Tuning a minibinder against an HTH cro/C1-type protein

The target is an HTH cro/C1-type domain-containing protein, a name that refers to its helix-turn-helix motif. The sequence used here may be only one domain of it.

Target sequence: MGNQLKSLREKNGLTLKELSARLETEKNYVVSDGQLSLYENGKRSPRNEDFWNIVADFYDVPVSYLRDGEQNKFNPFSLFKQGLKNLSASIDFKDETPQEYNLDWMNEAENEYKNLGLEGTLIDLEDFYTFYAMELKEPLKDLLVNFAKSPKENQDAVLSLLKTTAQNQNN

The site is mostly helical. It includes a polar stretch with Asn53, Asp57, Asp60 and Ser64, and a hydrophobic surface with Pro76, Phe77, Leu79, Phe80, Leu84 and Leu87. The binder is a 65-residue protein with three helices.

Starting binder: MDFKDMNLEEKRAFLQEVAHAGLIVVKRMPKFQPFRNLGLLVARIAKKYDPEMGEYYIRKIEEVN

Co-folded model of the target and the binder:
């Protein structure tokens, strides 16, 4: 159980000095490479909690993943949905929720994504939330789903055909 | 563990985690208003338990274009 500071730095190809410079330049946060070394090795904890927020934002990962490397399967949509569900069950969430709030929407979207067999296709779950929110009518939904599930060769052929027919002057 | 059963420090950590996940979700779908609304909701709840952290996430979410 350790933080993911070193792992993320190395995945991004950064030295400690480069990370220090980029945090200062891109995030307006001053921290030395020596301090970063102590934090990533667990020899010192940052006194300023802003450190975790800033570095999590820099790497675009949840703070919990950054501080605790236990979860290899973090997904911001799943974490957000699970957190909202926990809050809704634990407090009178409705007094503080917009009238149109509906956690069931996210559950329905994820279930449909799986039922449509889209895992591993061109449409990841993140893209699918956008697609689902648009409430596309048939045949557009069917087109998108089948296109995403088709091999690359067939995708290219379909695009070529559609470009040709869209330019067809016989219409 | 349910949120109501958490102590204050656990509530702060939980809310920070959810608010940060919400910020990432909003950044990835910036034009989808329901996620922005939900992200701001979590950040406002977080502000009740940790005003500085809550205000940080409100500001970061409002900055997303």
């Amino acid at each position: 159980m350790g933080n993911q500071l070193k792992s993320l730095r190395e995945k991004n190809g950064l030295t400690l000095k480069e990370l220090s410079a980029r945090l200062e330049t891109e995030k307006n946060y001053v921290v030395s490479d020596g301090q970063l070394s102590l934090y990533e090795n667990g020899k010192r904890s940052p006194r300023n909690e802003d450190f975790w927020n800033i570095v999590a934002d820099f790497y675009d990962v949840p703070v919990s993943y950054l501080r605790d490397g236990e979860q290899n399967k973090f997904n911001p949509f799943s974490l957000f949905k699970q957190g909202l569900k926990n809050l809704s069950a634990s407090i009178d969430f409705k007094d503080e929720t917009p009238q149109e709030y509906n956690l069931d929407w996210m559950n329905e979207a994820e279930n449909e994504y799986k039922n449509l067999g889209l895992e591993g296709t061109l449409i990841d779950l993140e893209d699918f939330y956008t697609f689902y929110a648009m409430e596309l009518k048939e045949p557009l939904k069917d087109l998108l789903v089948n296109f995403a599930k088709s091999p690359k060769e067939n995708q290219d052929a379909v695009l070529s055909l559609l470009k040709t027919t869209a330019q067809n002057q016989n219409n | 563990m349910d949120f109501k059963d958490m102590n204050l420090e656990e509530k702060r950590a939980f809310l920070q985690e959810v608010a940060h996940a919400g910020l990432i979700v909003v950044k990835r779908m910036p034009k989808f208003q329901p996620f922005r609304n939900l992200g701001l909701l979590v950040a406002r709840i977080a502000k009740k338990y940790d005003p500085e952290m809550g205000e940080y996430y409100i500001r970061k979410i409002e900055e997303v274009n």

All structures and effects described here come from a structure prediction model and may not reflect real binding. Each mutant is compared with the reference, the best design up to that point. Mutations always refer to the binder.

Y56W changes Tyr56 in helix 3, which rests against the target's Asn53. With this mutation, the complex is predicted to form more readily. The tryptophan keeps that contact and also reaches the target's Ile54 and Asp57, so its larger ring probably helps by covering more surface. This mutant becomes the reference.

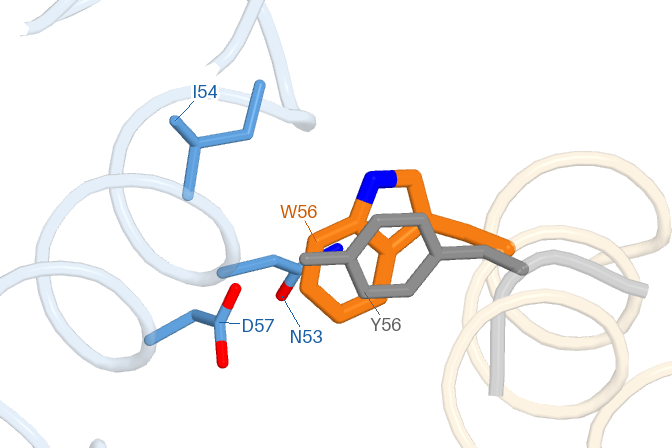
Y56W, with the old side chain in gray, the new one in orange and the target's Asn53, Ile54 and Asp57 in blue. The close-ups each come from a single predicted structure, whose polar contacts are dashed; the text goes by what most predictions agree on, which may be fewer bonds.

W56K puts lysine in place of the tryptophan lying across the target's Asn53, Ile54 and Asp57. Per the model, this probably lowers affinity. The lysine forms a salt bridge with the target's Asp60 instead, and the binder's Gln16 loses its hydrogen bond to the target's Asn53. An ion pair seems a poor substitute for a broad ring here, and Trp56 stays.

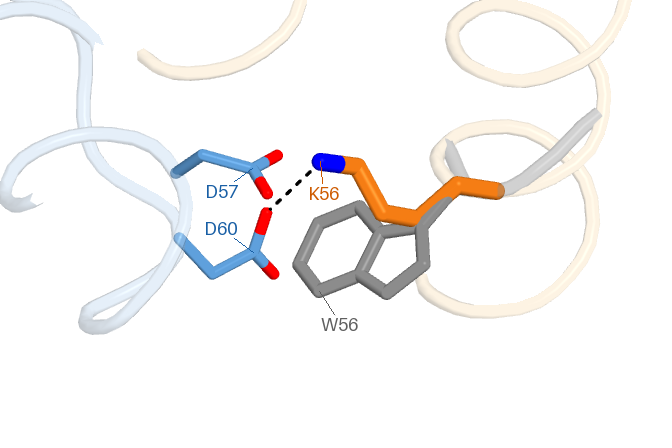
W56K near the target's Asp57 and Asp60, with the old binder laid onto the new pose.

L38Q alters Leu38 in helix 2, which touches the target's Phe80 and Leu84. The mutation is expected to leave affinity as it is. Glutamine keeps both contacts and adds a hydrogen bond to the backbone of the target's Asn102, which may just offset the cost of taking a polar group out of water. The reference keeps its leucine.

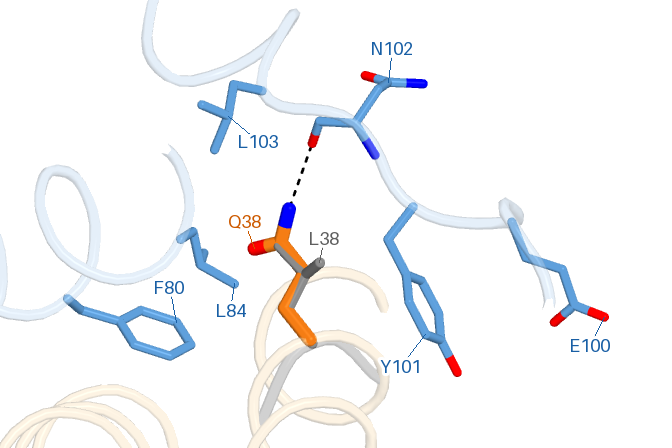
L38Q beside the target's Phe80, Leu84 and Asn102.

D2P replaces Asp2, a residue in the N-terminal loop that only grazes the target's Asn86. In predicted binding, the mutant is on par with the reference, which is retained. Proline makes the same faint contact, so neither charge nor backbone stiffness seems to matter much here.

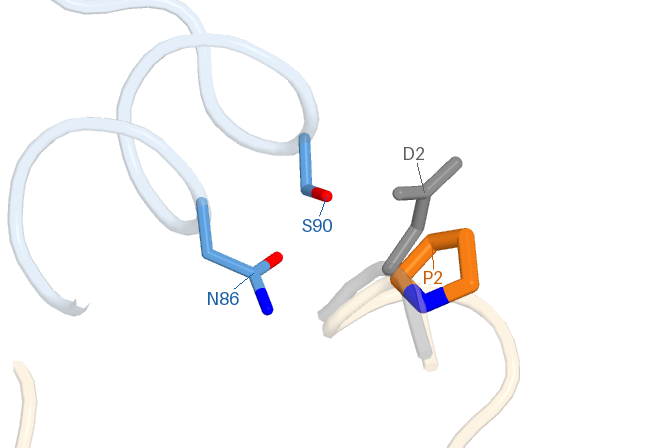
D2P near the target's Asn86 and Ser90.

E17L changes Glu17 in helix 1, which hydrogen-bonds to the target's Ser64 and lies against its Leu79. After this mutation, the modelled complex forms far less readily. Leucine still touches Leu79 but cannot bond to the serine, and the binder's Trp56 loses contact with the target's Ile54 and Asp57. The hydrogen bond probably helps hold the binder in position, and Glu17 is kept.

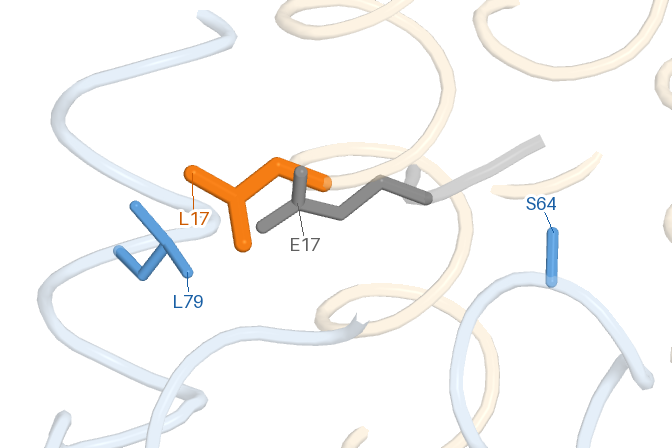
E17L with the target's Ser64 and Leu79.

L41K introduces a positive charge in helix 2, where the reference's Leu41 contacts the target's Tyr101. According to the model, this probably does not alter affinity. The lysine still meets Tyr101 and forms salt bridges with the target's Glu96 and Glu100. Such pairs may gain little because water solvates the separate charges well. The reference is unchanged.

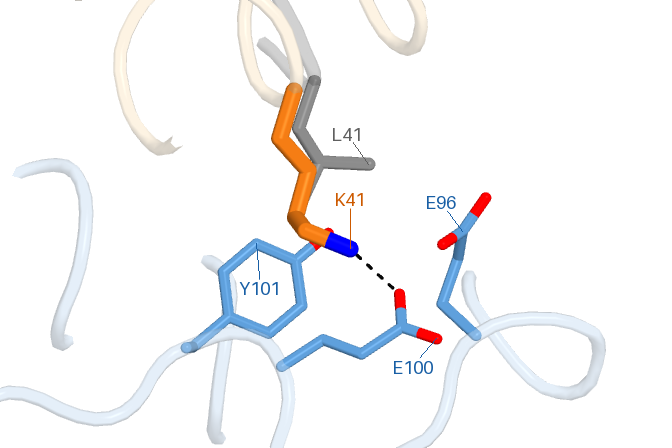
L41K among the target's Glu96, Glu100 and Tyr101.

A21G removes the methyl group of Ala21 in helix 1, which nestles against the target's Pro76, Leu79 and Phe80. Predicted affinity remains about the same. Glycine only brushes Pro76 and Phe80, suggesting that the methyl group itself contributes little. The mutation is not carried forward.

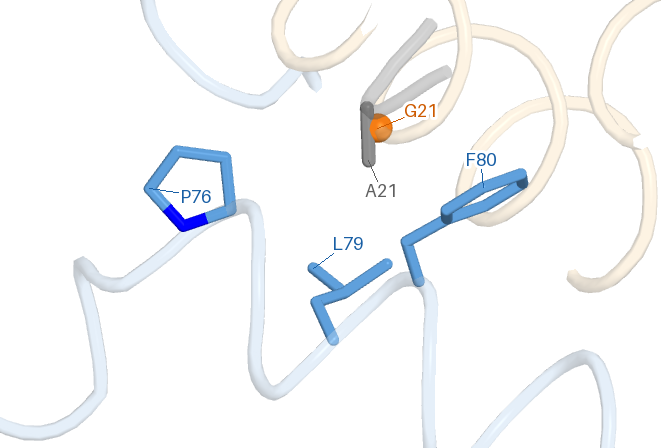
A21G facing the target's Pro76, Leu79 and Phe80.

Y57Q replaces Tyr57 in helix 3, which both leans on the target's Asn53 and hydrogen-bonds to it. The mutant is predicted to be inferior to the reference as a binder. Glutamine makes no lasting contact with the target. Although it can form hydrogen bonds, it probably lacks the reach and rigidity of tyrosine, which stays.

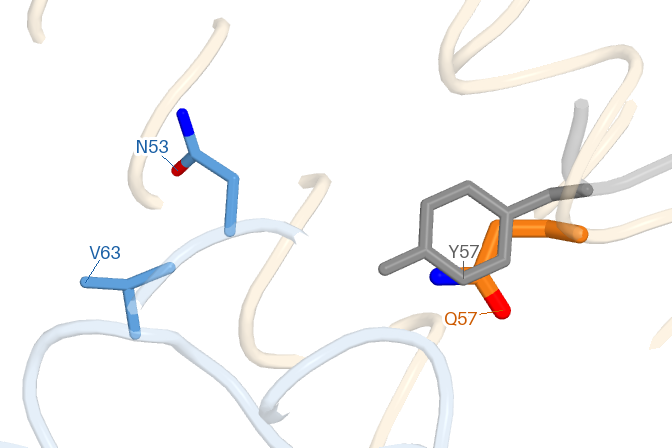
Y57Q near the target's Asn53 and Val63.

K4Q removes the charge of Lys4, a loop residue in glancing contact with the target's Ser90. Upon this change, the complex is expected to form as readily as before. Glutamine is just as loosely engaged, which suggests that this side chain lies at the fringe of the interface. The reference stands.

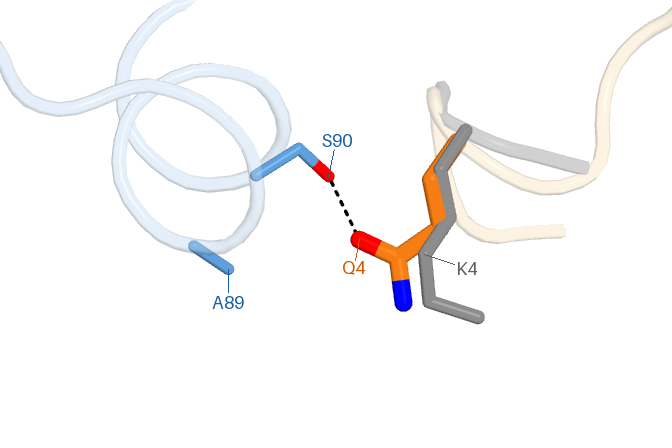
K4Q near the target's Ala89 and Ser90.

K27M changes Lys27 in helix 1, which forms salt bridges with the target's Asp57 and Asp60. The model suggests that this lowers affinity. Methionine finds no stable partner, the binder shifts on the target, and its Glu17 loses the hydrogen bond to the target's Ser64. Since methionine is similar in length, the missing charge is the likely cause. Lys27 is retained.

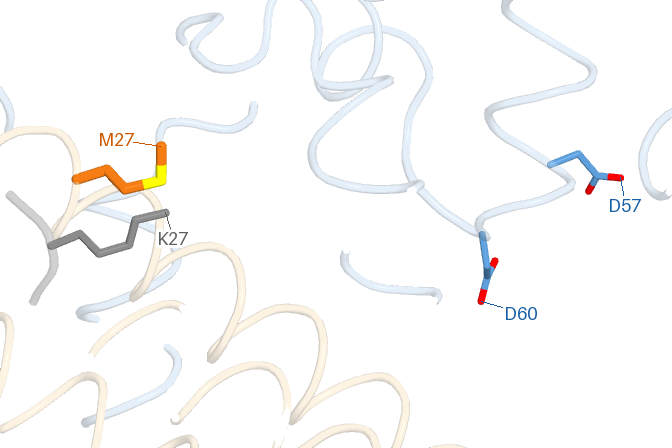
K27M opposite the target's Asp57 and Asp60.

A21H places an imidazole ring where Ala21 meets the target's Pro76, Leu79 and Phe80. This is predicted to weaken affinity greatly. Histidine still touches Leu79 and Phe80 but trades Pro76 for the target's Pro62. Given that glycine is tolerated, the likely problem is a bulky, polar group in a tight hydrophobic space. The mutant is dropped.

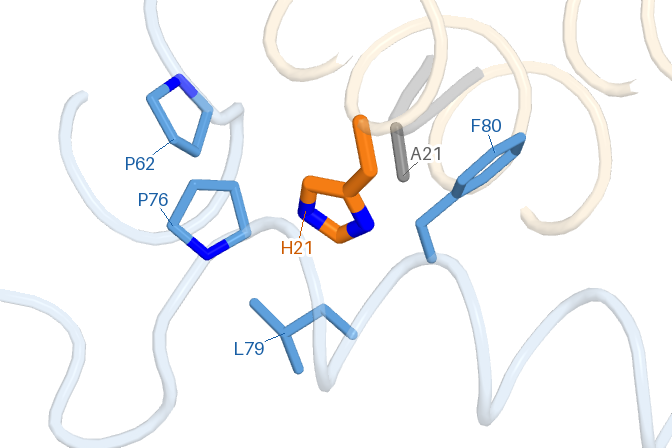
A21H among the target's Pro62, Pro76, Leu79 and Phe80.

L41E puts a negative charge in place of Leu41, next to the target's Tyr101. In terms of modelled binding, the mutant is level with the reference, which is kept. The glutamate lies against the target's Phe93 instead. With leucine, lysine and glutamate all faring alike, this position seems to have little chemical preference.

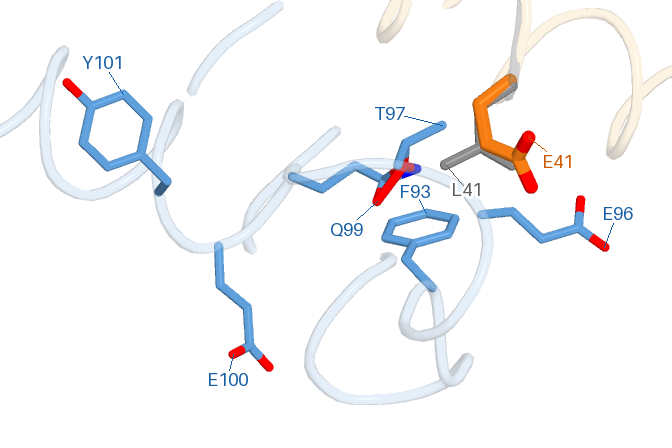
L41E near the target's Phe93, Glu96, Glu100 and Tyr101.

Q16E turns an amide into an acid at Gln16 in helix 1, which hydrogen-bonds to the target's Asn53 and Arg67 and touches its Val63. With this mutation, the predicted complex forms less readily. Glutamate makes only faint contact with these residues, despite the arginine's opposite charge. The site may need an amide, which can donate hydrogen bonds as well as accept them. Gln16 stays.

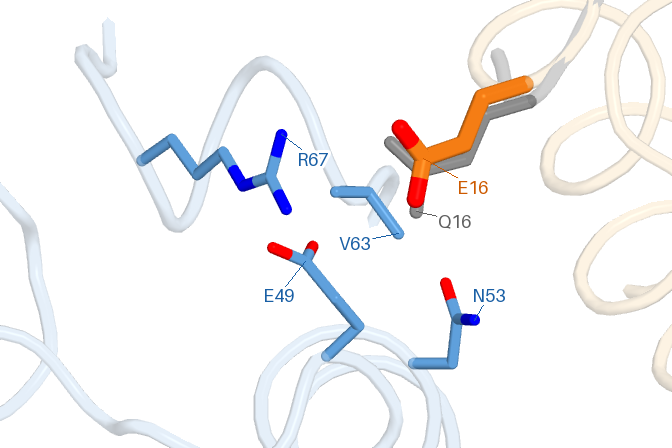
Q16E with the target's Glu49, Asn53, Val63 and Arg67.

A21R sets a long, charged side chain in place of Ala21, against the target's Pro76, Leu79 and Phe80. Per the model, affinity probably drops sharply. Arginine touches Leu79 and Phe80 and even hydrogen-bonds to the backbone of Leu79, but it loses Pro76. As with histidine, crowding probably outweighs any new contact, and the reference keeps its alanine.

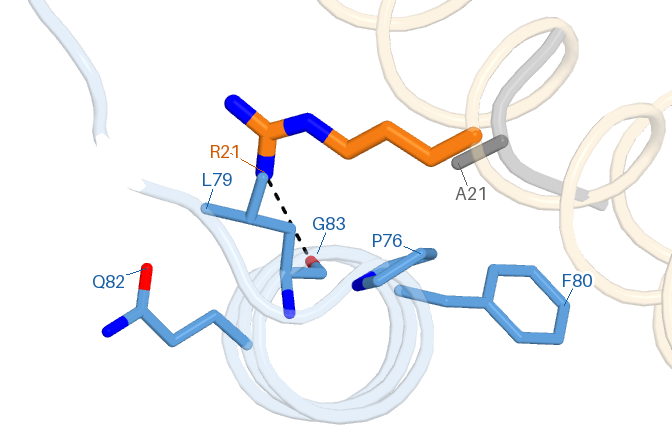
A21R beside the target's Pro76, Leu79 and Phe80.

G39Y adds an aromatic ring in helix 2 at Gly39, which has only slight contact with the target's Phe80. Affinity is expected to stay as it is. Tyrosine engages Phe80 no more than glycine does, so the added bulk apparently finds no useful surface. The mutation is not adopted.

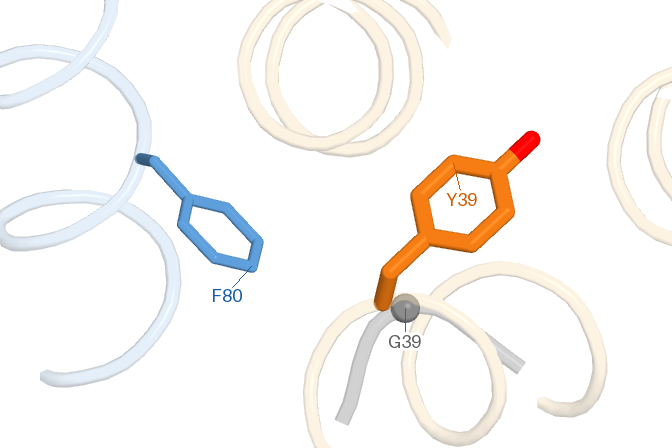
G39Y near the target's Phe80.

I24K changes Ile24 in helix 1, which sits against the target's Val61, Pro62 and Pro76. The mutation is predicted to make the binder far inferior to the reference. Lysine keeps Pro76 and gains a salt bridge with the target's Asp60, but gives up Val61 and Pro62. The binder's His20 also loses touch with Pro62. Nonpolar contact with this target loop seems worth more than the ion pair, and the mutant is set aside.

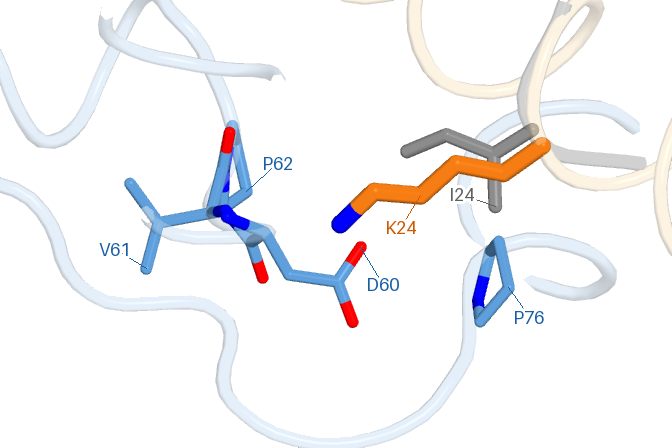
I24K with the target's Asp60, Val61, Pro62 and Pro76.

I24M substitutes methionine for the same Ile24, next to the target's Val61, Pro62 and Pro76. Upon this mutation, the complex is predicted to form more readily. Methionine preserves those contacts and extends to the target's Asp60 and Phe74. Long and flexible like lysine but uncharged, it probably fills this largely hydrophobic recess more completely than isoleucine. This mutant becomes the reference.

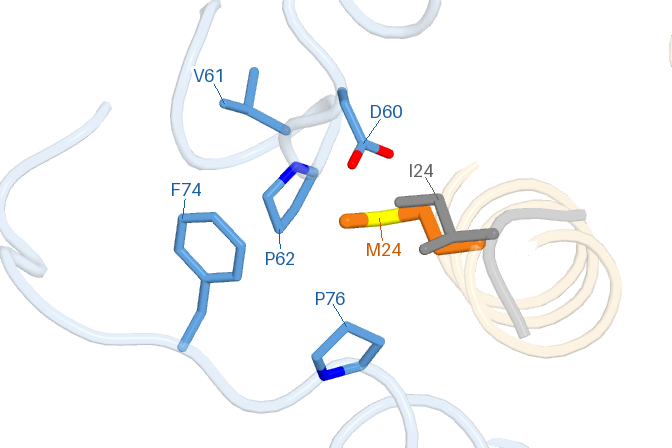
I24M with the target's Asp60, Val61, Pro62, Phe74 and Pro76.

M29H replaces Met29, in the loop after helix 1, which contacts the target's Phe77, Tyr129 and Thr130. In the model, this probably leaves affinity unaltered. Histidine gives up those partners and hydrogen-bonds to the target's Glu126, apparently an even exchange of nonpolar contact for polar contact. The reference keeps Met29.

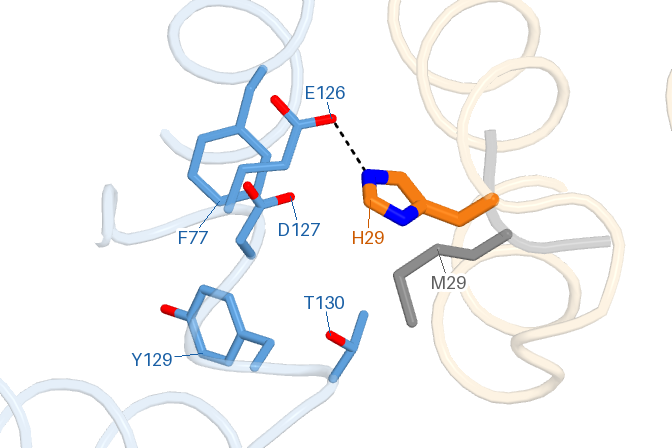
M29H near the target's Phe77, Glu126, Tyr129 and Thr130.

The best design overall carries Y56W and I24M. It is predicted to bind far better than the starting binder, and its interface is modelled with confidence.

Final binder: MDFKDMNLEEKRAFLQEVAHAGLMVVKRMPKFQPFRNLGLLVARIAKKYDPEMGEWYIRKIEEVN

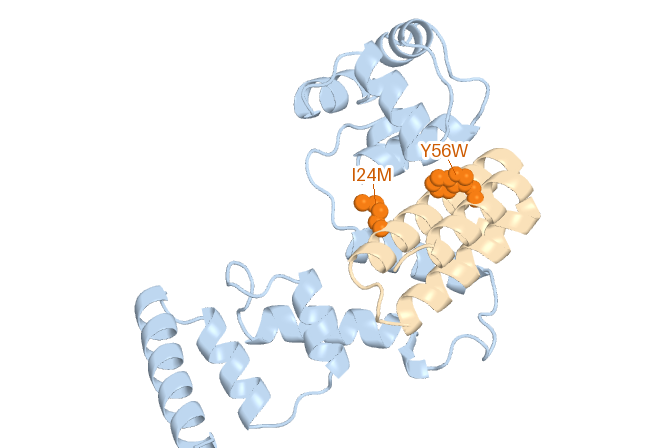
The whole final complex, with the target in pale blue, the binder in pale orange and the side chains that differ from the start as orange spheres.

The predictions favor a binder anchored by helix 1 and supported by helix 3. Position 24 is best served by a long, nonpolar side chain such as methionine, reaching the target's Val61, Pro62, Phe74 and Pro76. Position 21, facing the target's Leu79 and Phe80, should stay as small as alanine or glycine. Around the target's Asn53, aromatic rings are preferred: tryptophan at binder position 56 and tyrosine at 57.

The favored polar contacts join the binder's Gln16 to the target's Asn53, its Glu17 to the target's Ser64, and its Lys27 to the target's Asp57 and Asp60. Binder positions 2, 4, 29, 38, 39 and 41 tolerate the changes tried, without predicted gain. The things to avoid are bulk at position 21, loss of the amide at 16, the acid at 17 or the positive charge at 27, and trading broad surface contact at 24 or 56 for a lysine salt bridge.